# Side-chain edits in a minibinder against a Mesorhizobium DUF2285 protein

The surface that the binder covered on its target, a DUF2285 domain-containing protein from Mesorhizobium, was mostly helical. Aromatic and small nonpolar side chains formed its middle, with lysines and arginines at the margins.

Target sequence: MDAPPPDEEMWIDSEAPDLAEVTPYDEAHFPTYAVLLFAEAKGVDWRKVARALLNIDPERQPERARRAWASHLARARWLATSGYGELRSDLLQ

Starting binder, 80 residues: MSEAERRYEHIAKLIELMIPAIREEIKTIPTKEEAEVFLDALEAMLKKIKDEAPDQLDLKKQAEELIEQAKRIIEEFERQ

Co-folded model of the target and the binder:
Amino acid sequence: MDAPPPDEEMWIDSEAPDLAEVTPYDEAHFPTYAVLLFAEAKGVDWRKVARALLNIDPERQPERARRAWASHLARARWLATSGYGELRSDLLQ
Amino acid sequence: MSEAERRYEHIAKLIELMIPAIREEIKTIPTKEEAEVFLDALEAMLKKIKDEAPDQLDLKKQAEELIEQAKRIIEEFERQ
Repeated sequence: MDAPPPDEEMWIDSEAPDLAEVTPYDEAHFPTYAVLLFAEAKGVDWRKVARALLNIDPERQPERARRAWASHLARARWLATSGYGELRSDLLQ
Repeated sequence: MSEAERRYEHIAKLIELMIPAIREEIKTIPTKEEAEVFLDALEAMLKKIKDEAPDQLDLKKQAEELIEQAKRIIEEFERQ
């Protein structure tokens, strides 16, 4: 509760954005989202993903780690399906 | 356009966007565990290309190169 995880790289929020448009946070985390999406397709243990990719220790902060993993995975899925439509016009230019 | 064709184009375009971002991120992976997660993800990405965008030979090659890079990174961590 008192000590945050190390902030050695980009800070990962406990919840990903929940907006119908791509945000600057999303753009900064495209590699994170890509890895989340495909690691889930491979069935990688969510605890390993949270620790290794999201830098949240699931043993110290299990509820925060689970929430971060689930919300960022949901955001990645949105980008792969509905969010692509928002990006399409920019990509085709 | 059929829904299947729309999904096919959607997936290939998404992977094409994601590959450059992964290529830059992989250069600075800080731990063996993160490299292992990247490798697992890249193998799944390659499978997705083969299954849903098999004519995207350049994407397939780029994914294969990233897989080899991730393997080298893991080996380097194991040597240290």

All structures and binding outcomes described here were computed, and none was measured.

In the starting complex, binder helix 1 ran past target Y84, A80, F30 and P31, while helix 2 crossed target V35, K42, K48 and A52. Both helices met target F38. Each variant was built from, and compared with, the working design, meaning the best design up to that point.

## 1. I11T+E24K

I11T+E24K was predicted to improve binding greatly, and this variant became the working design. Neither helix 1 position made steady contact with the target before or after, so the contacts do not explain the gain. One edit made a nonpolar side chain polar and the other reversed a charge, but their effects were not separated.

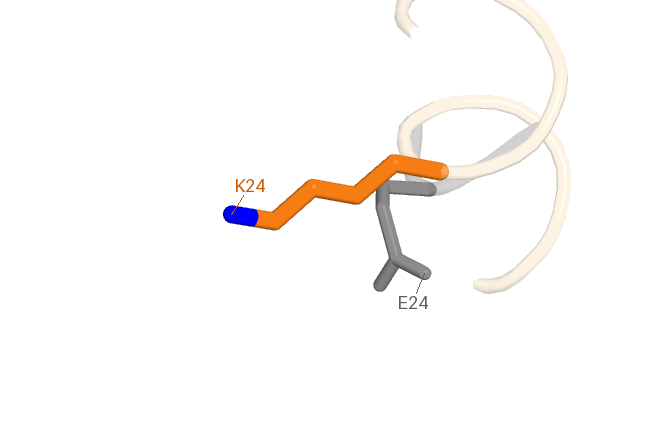
Binder edit E24K is shown with the old side chain gray and the new one orange; target residues, blue in close-ups, are too distant to appear here. In every panel, a dashed line is a polar contact in that particular model; the text counts only contacts that most of the models share.

## 2. E36M+A41L

Predicted binding was far weaker with E36M+A41L, and the pair was dropped. Binder E36 had formed a salt bridge with target K48, and the methyl group of binder A41 had nestled against target V35, F38 and A39. The variant could not be placed reliably on the target. Crowding by leucine, loss of the charge pair, or both may have been responsible.

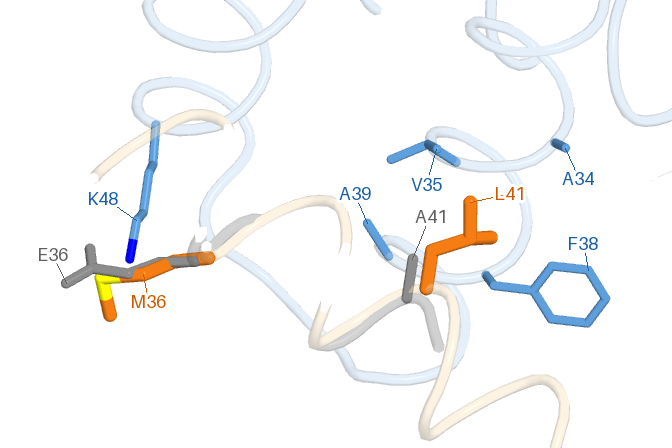
A41L and E36M are laid onto the earlier design's pose, beside target A34, V35, F38, A39 and K48.

## 3. E34R

E34R strengthened predicted binding and was carried forward. On binder helix 2, glutamate had simply rested against target A52. Arginine lay against both target A52 and L53 and hydrogen-bonded to their backbone, probably because it can donate hydrogen bonds to carbonyl oxygens, as a carboxylate cannot. Binder V37 and F38 also reached target L53, although binder D40 lost its salt bridge with target K42.

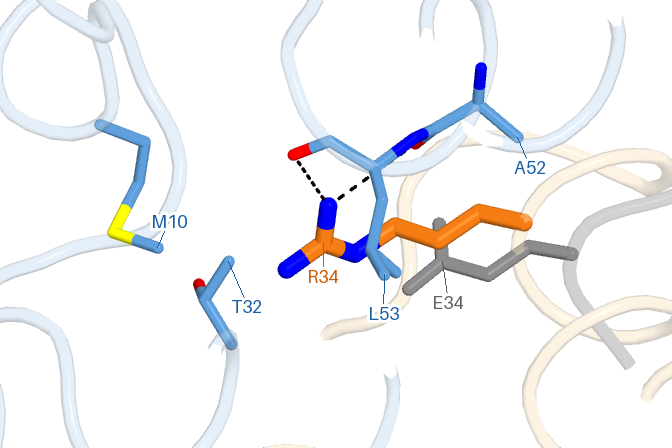
E34R is shown with target M10, T32, A52 and L53.

## 4. K71E

K71E left predicted binding about the same and was not kept. Neither residue at this helix 3 position touched the target steadily, which may be why the charge reversal was tolerated. Some helix 2 packing against target R51 and L53 lapsed without evident cost.

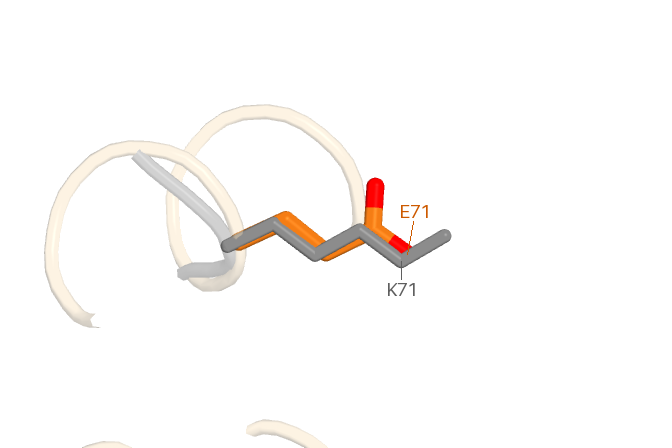
K71E is shown with no target residue near enough to draw.

## 5. R34E+D40E

R34E+D40E was predicted to impair binding severely, so the working design stood. Restoring glutamate at binder position 34 removed the hydrogen bonds to the backbone of target A52 and L53. Binder E40 gained a salt bridge with target K42, which did not compensate. Undoing variant 3 probably explains part of the loss, but the drop exceeded that earlier gain, so D40E may have contributed.

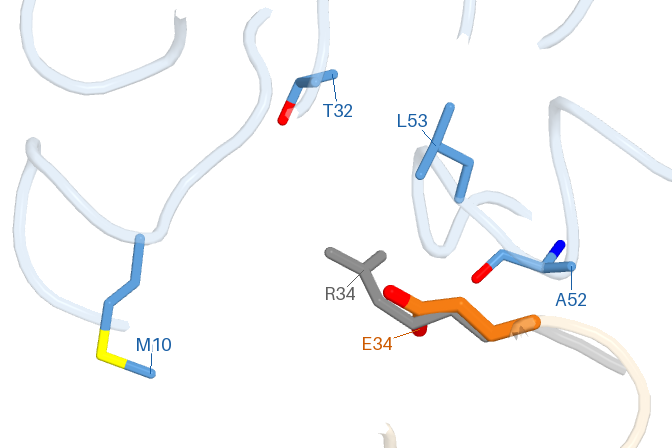
R34E appears beside target M10, T32, A52 and L53.

## 6. E33D+A41W

With E33D+A41W, predicted binding was far weaker, and both edits were discarded. Binder E33 had lain along target K48, R51 and A52, forming a salt bridge with that arginine. No dependable complex emerged for the variant. The shorter aspartate may have fallen short of its partner, while tryptophan was probably too large for the space binder A41 had filled.

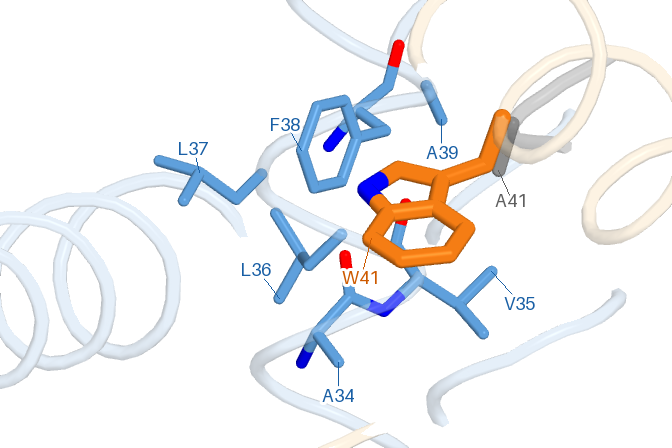
A41W is laid onto the earlier design's pose, among target residues A34 to A39.

## 7. K13G+L14Q

K13G+L14Q made little difference to predicted binding and was set aside. On helix 1, binder K13 had only grazed target Y84 and R88, whereas the glycine backbone hydrogen-bonded to them. Binder Q14 stayed against target Y84, as leucine had, and added hydrogen bonds to it and to the backbone of target A80. These bonds may only have repaid the cost of removing polar groups from water.

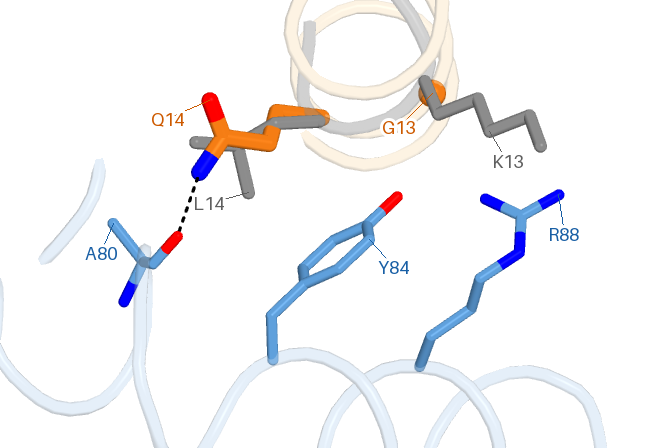
L14Q and K13G are shown with target A80, Y84 and R88.

## 8. I15V+R34M

I15V+R34M weakened predicted binding and was rejected. The shorter valine at binder position 15 no longer reached target F38. Methionine at binder position 34 still touched target A52 but lost target L53 and the backbone hydrogen bonds. This suggests that length cannot replace arginine's polar tip, although either edit could have caused the decline.

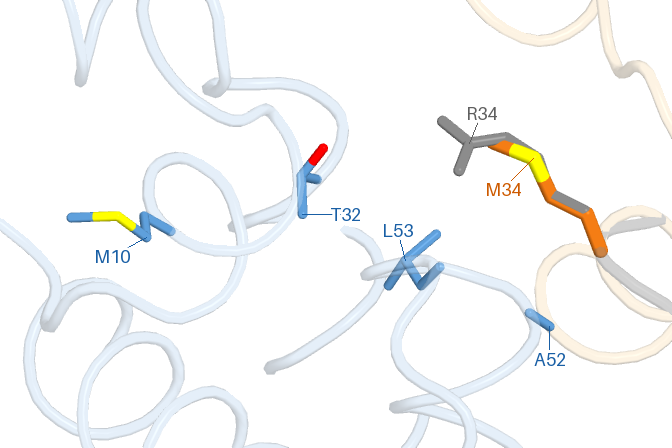
R34M is drawn with target M10, T32, A52 and L53.

## 9. D40Y

Predicted binding was essentially unchanged by D40Y, and aspartate was retained. Binder D40 had touched target K42 and V44, of which tyrosine kept only the valine. Meanwhile, binder E33 gained a salt bridge with target K48. Position 40 therefore seemed not to require a negative charge.

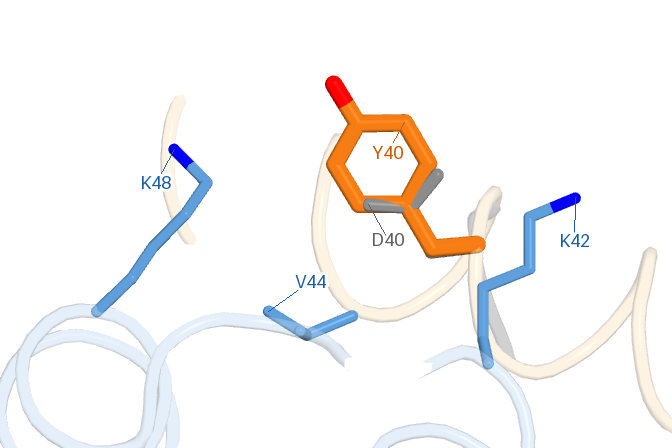
D40Y is shown near target K42, V44 and K48.

## 10. H10F+F38I

H10F+F38I was predicted to impair binding and was not adopted. Binder H10 had hydrogen-bonded to the backbone of target A80. Phenylalanine, whose ring has no donor, merely leaned on target A80 and Y84. On helix 2, isoleucine lost the contacts that binder F38 had made with target V35 and L53. The binder also shifted on the target, and either loss could have mattered.

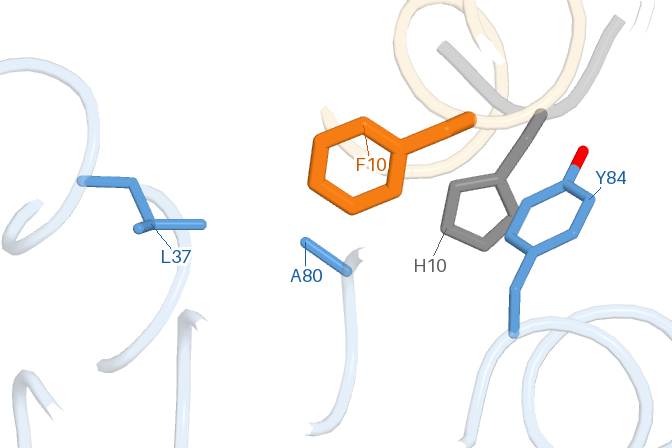
H10F is shown with target L37, A80 and Y84, with the old binder laid onto the new pose.

## 11. K13G+A53L

Predicted binding was stronger with K13G+A53L, and both edits entered the working design. Binder position 13 only brushed target Y84 and R88 before and after, and binder position 53, in a loop, made no steady target contact. The contacts do not account for the gain. K13G had also appeared in the neutral variant 7, but neither edit was tested alone.

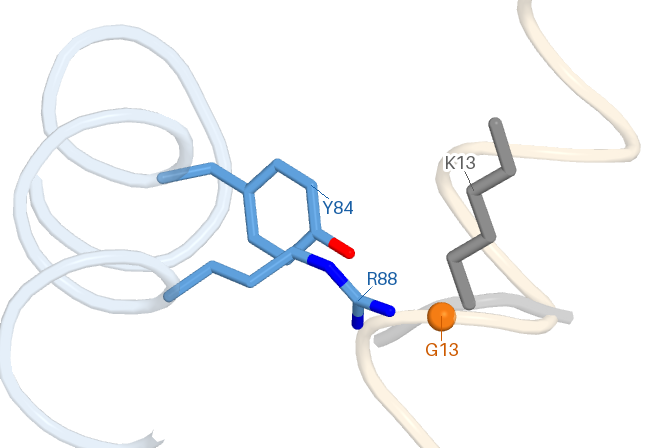
K13G appears with target Y84 and R88.

## 12. I15M+A44M

I15M+A44M had no clear effect on predicted binding and was left out. Binder M15 met target F38 more fully than isoleucine had. Binder M44 kept alanine's contacts with target F38 and K42 and extended to target A41. There was apparently room for flexible side chains here, but little reward for filling it.

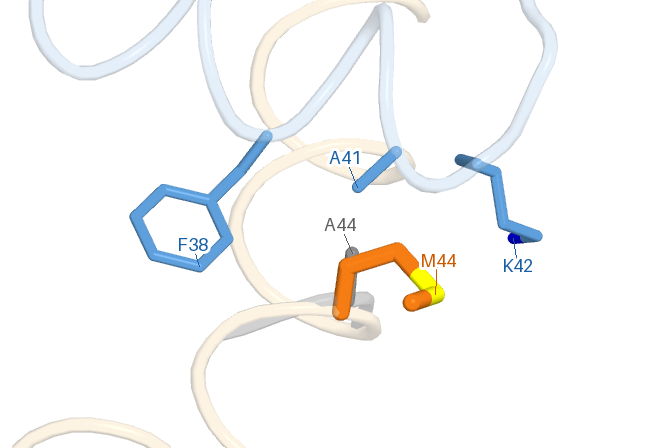
A44M is shown beside target F38, A41 and K42.

## 13. E25L+D40I

After E25L+D40I, predicted binding stayed about level, and the working design was unchanged. Binder L25 touched target P31, and binder I40 touched target K42 and V44, just as the acidic residues had. Binder E43 lost its salt bridge with target K42 while binder E33 gained one with target K48, possibly an even trade.

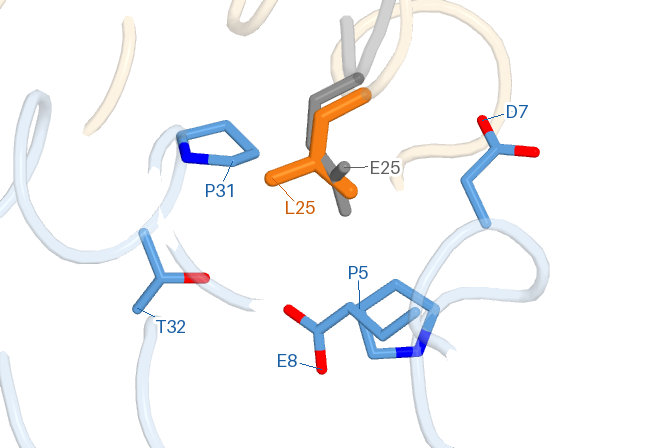
E25L is drawn with target P5, D7, E8, P31 and T32.

## 14. A21Q+M45I

A21Q+M45I was predicted to bind about as well as the working design and was not retained. Binder position 21 remained against target F30 and P31, and position 45 against target F38. Nearby, binder L17 exchanged target F30 for Y84, L87 and L91, while binder M18 lost target F30 and F38. These gains and losses may have balanced.

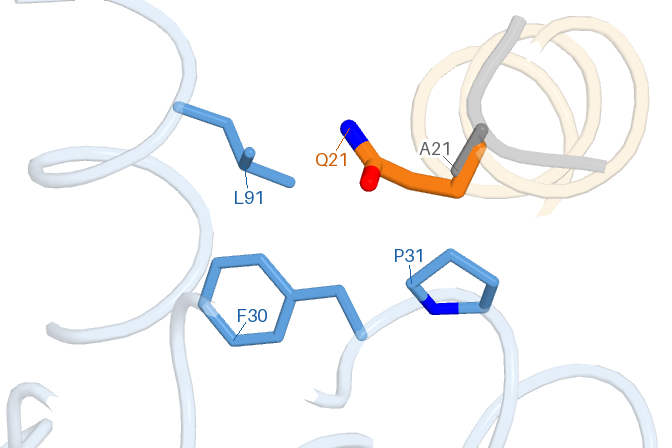
A21Q is shown with target F30, P31 and L91.

## 15. E33Y+D40W

E33Y+D40W sharply weakened predicted binding and was discarded. Its placement on the target was too uncertain to assign contacts. Tyrosine could not reproduce the salt bridge from binder E33 to target R51, and tryptophan added bulk where binder D40 had met target K42 and V44. Since position 40 had tolerated tyrosine and isoleucine, E33Y is the likelier cause, though tryptophan is larger than either.

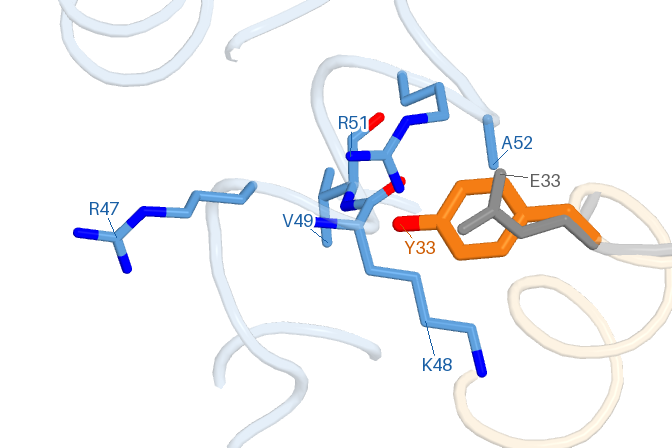
E33Y is laid onto the earlier design's pose, near target R47, K48, V49, R51 and A52.

## 16. L17M+A41Y

L17M+A41Y was predicted to impair binding greatly, and neither edit was kept. Binder M17 retained target F30 but traded target R88 and L92 for E86. Binder Y41 still met target V35 and F38, yet the binder moved, and its H10 lost hold of target A80 and Y84. As in variants 2 and 6, bulk at binder position 41 probably prevented a close fit, although it was never enlarged alone.

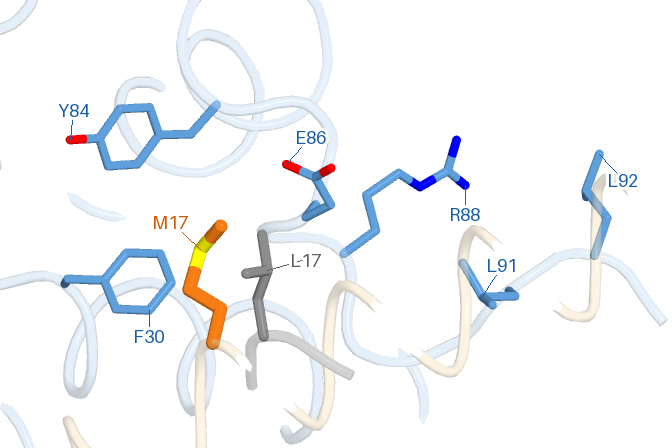
L17M is shown among target F30, Y84, E86, R88, L91 and L92.

## 17. M18Q+T28S

M18Q+T28S left predicted binding much as it was and was not carried forward. Glutamine at binder position 18 preserved methionine's contacts with target F30, A34 and F38, perhaps because the two are similar in length. Binder position 28 had no steady target contact in either form.

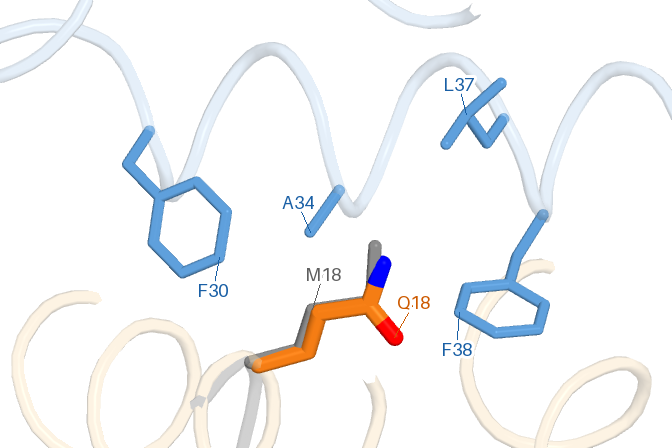
M18Q appears with target F30, A34, L37 and F38.

## The final design and what the target favors

The best design was variant 11, which carried I11T+K13G+E24K+E34R+A53L. Its modelled interface was confident, and its predicted binding was far stronger than that of the start.

Final sequence: MSEAERRYEHTAGLIELMIPAIRKEIKTIPTKERAEVFLDALEAMLKKIKDELPDQLDLKKQAEELIEQAKRIIEEFERQ

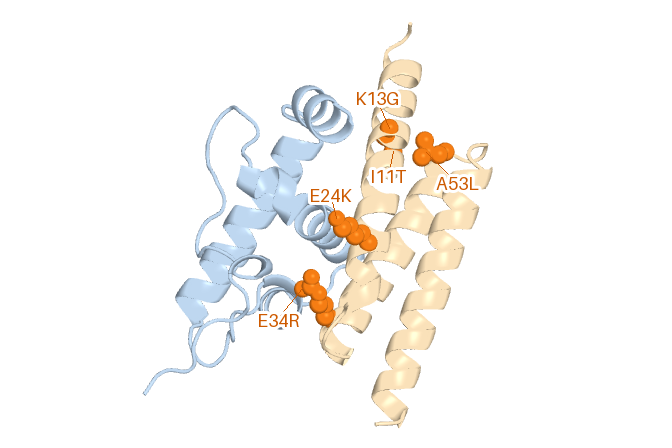
The final complex is shown with the target pale blue, the binder pale orange and the side chains that differ from the start as orange spheres.

The predictions favored a nonpolar center, with binder L14, L17, M18 and I22 along helix 1 and binder V37, F38, A41, A44 and M45 along helix 2. Binder position 41 appeared to need a small side chain against target V35 and F38. Around this center, they favored hydrogen-bond donors facing the target backbone: arginine at binder position 34, the only gain traced to a single edit, and, less certainly, histidine at position 10. Glutamates at binder positions 33 and 36 suited target R51 and K48.

Binder positions 14, 18, 21, 25, 40, 44 and 45 accepted some substitutions without predicted benefit, while the largest gain came from edits with no steady target contact. On the evidence of paired edits, the predictions favored avoiding bulk at binder position 41 and leaving binder H10, E33, R34, E36 and F38 in place.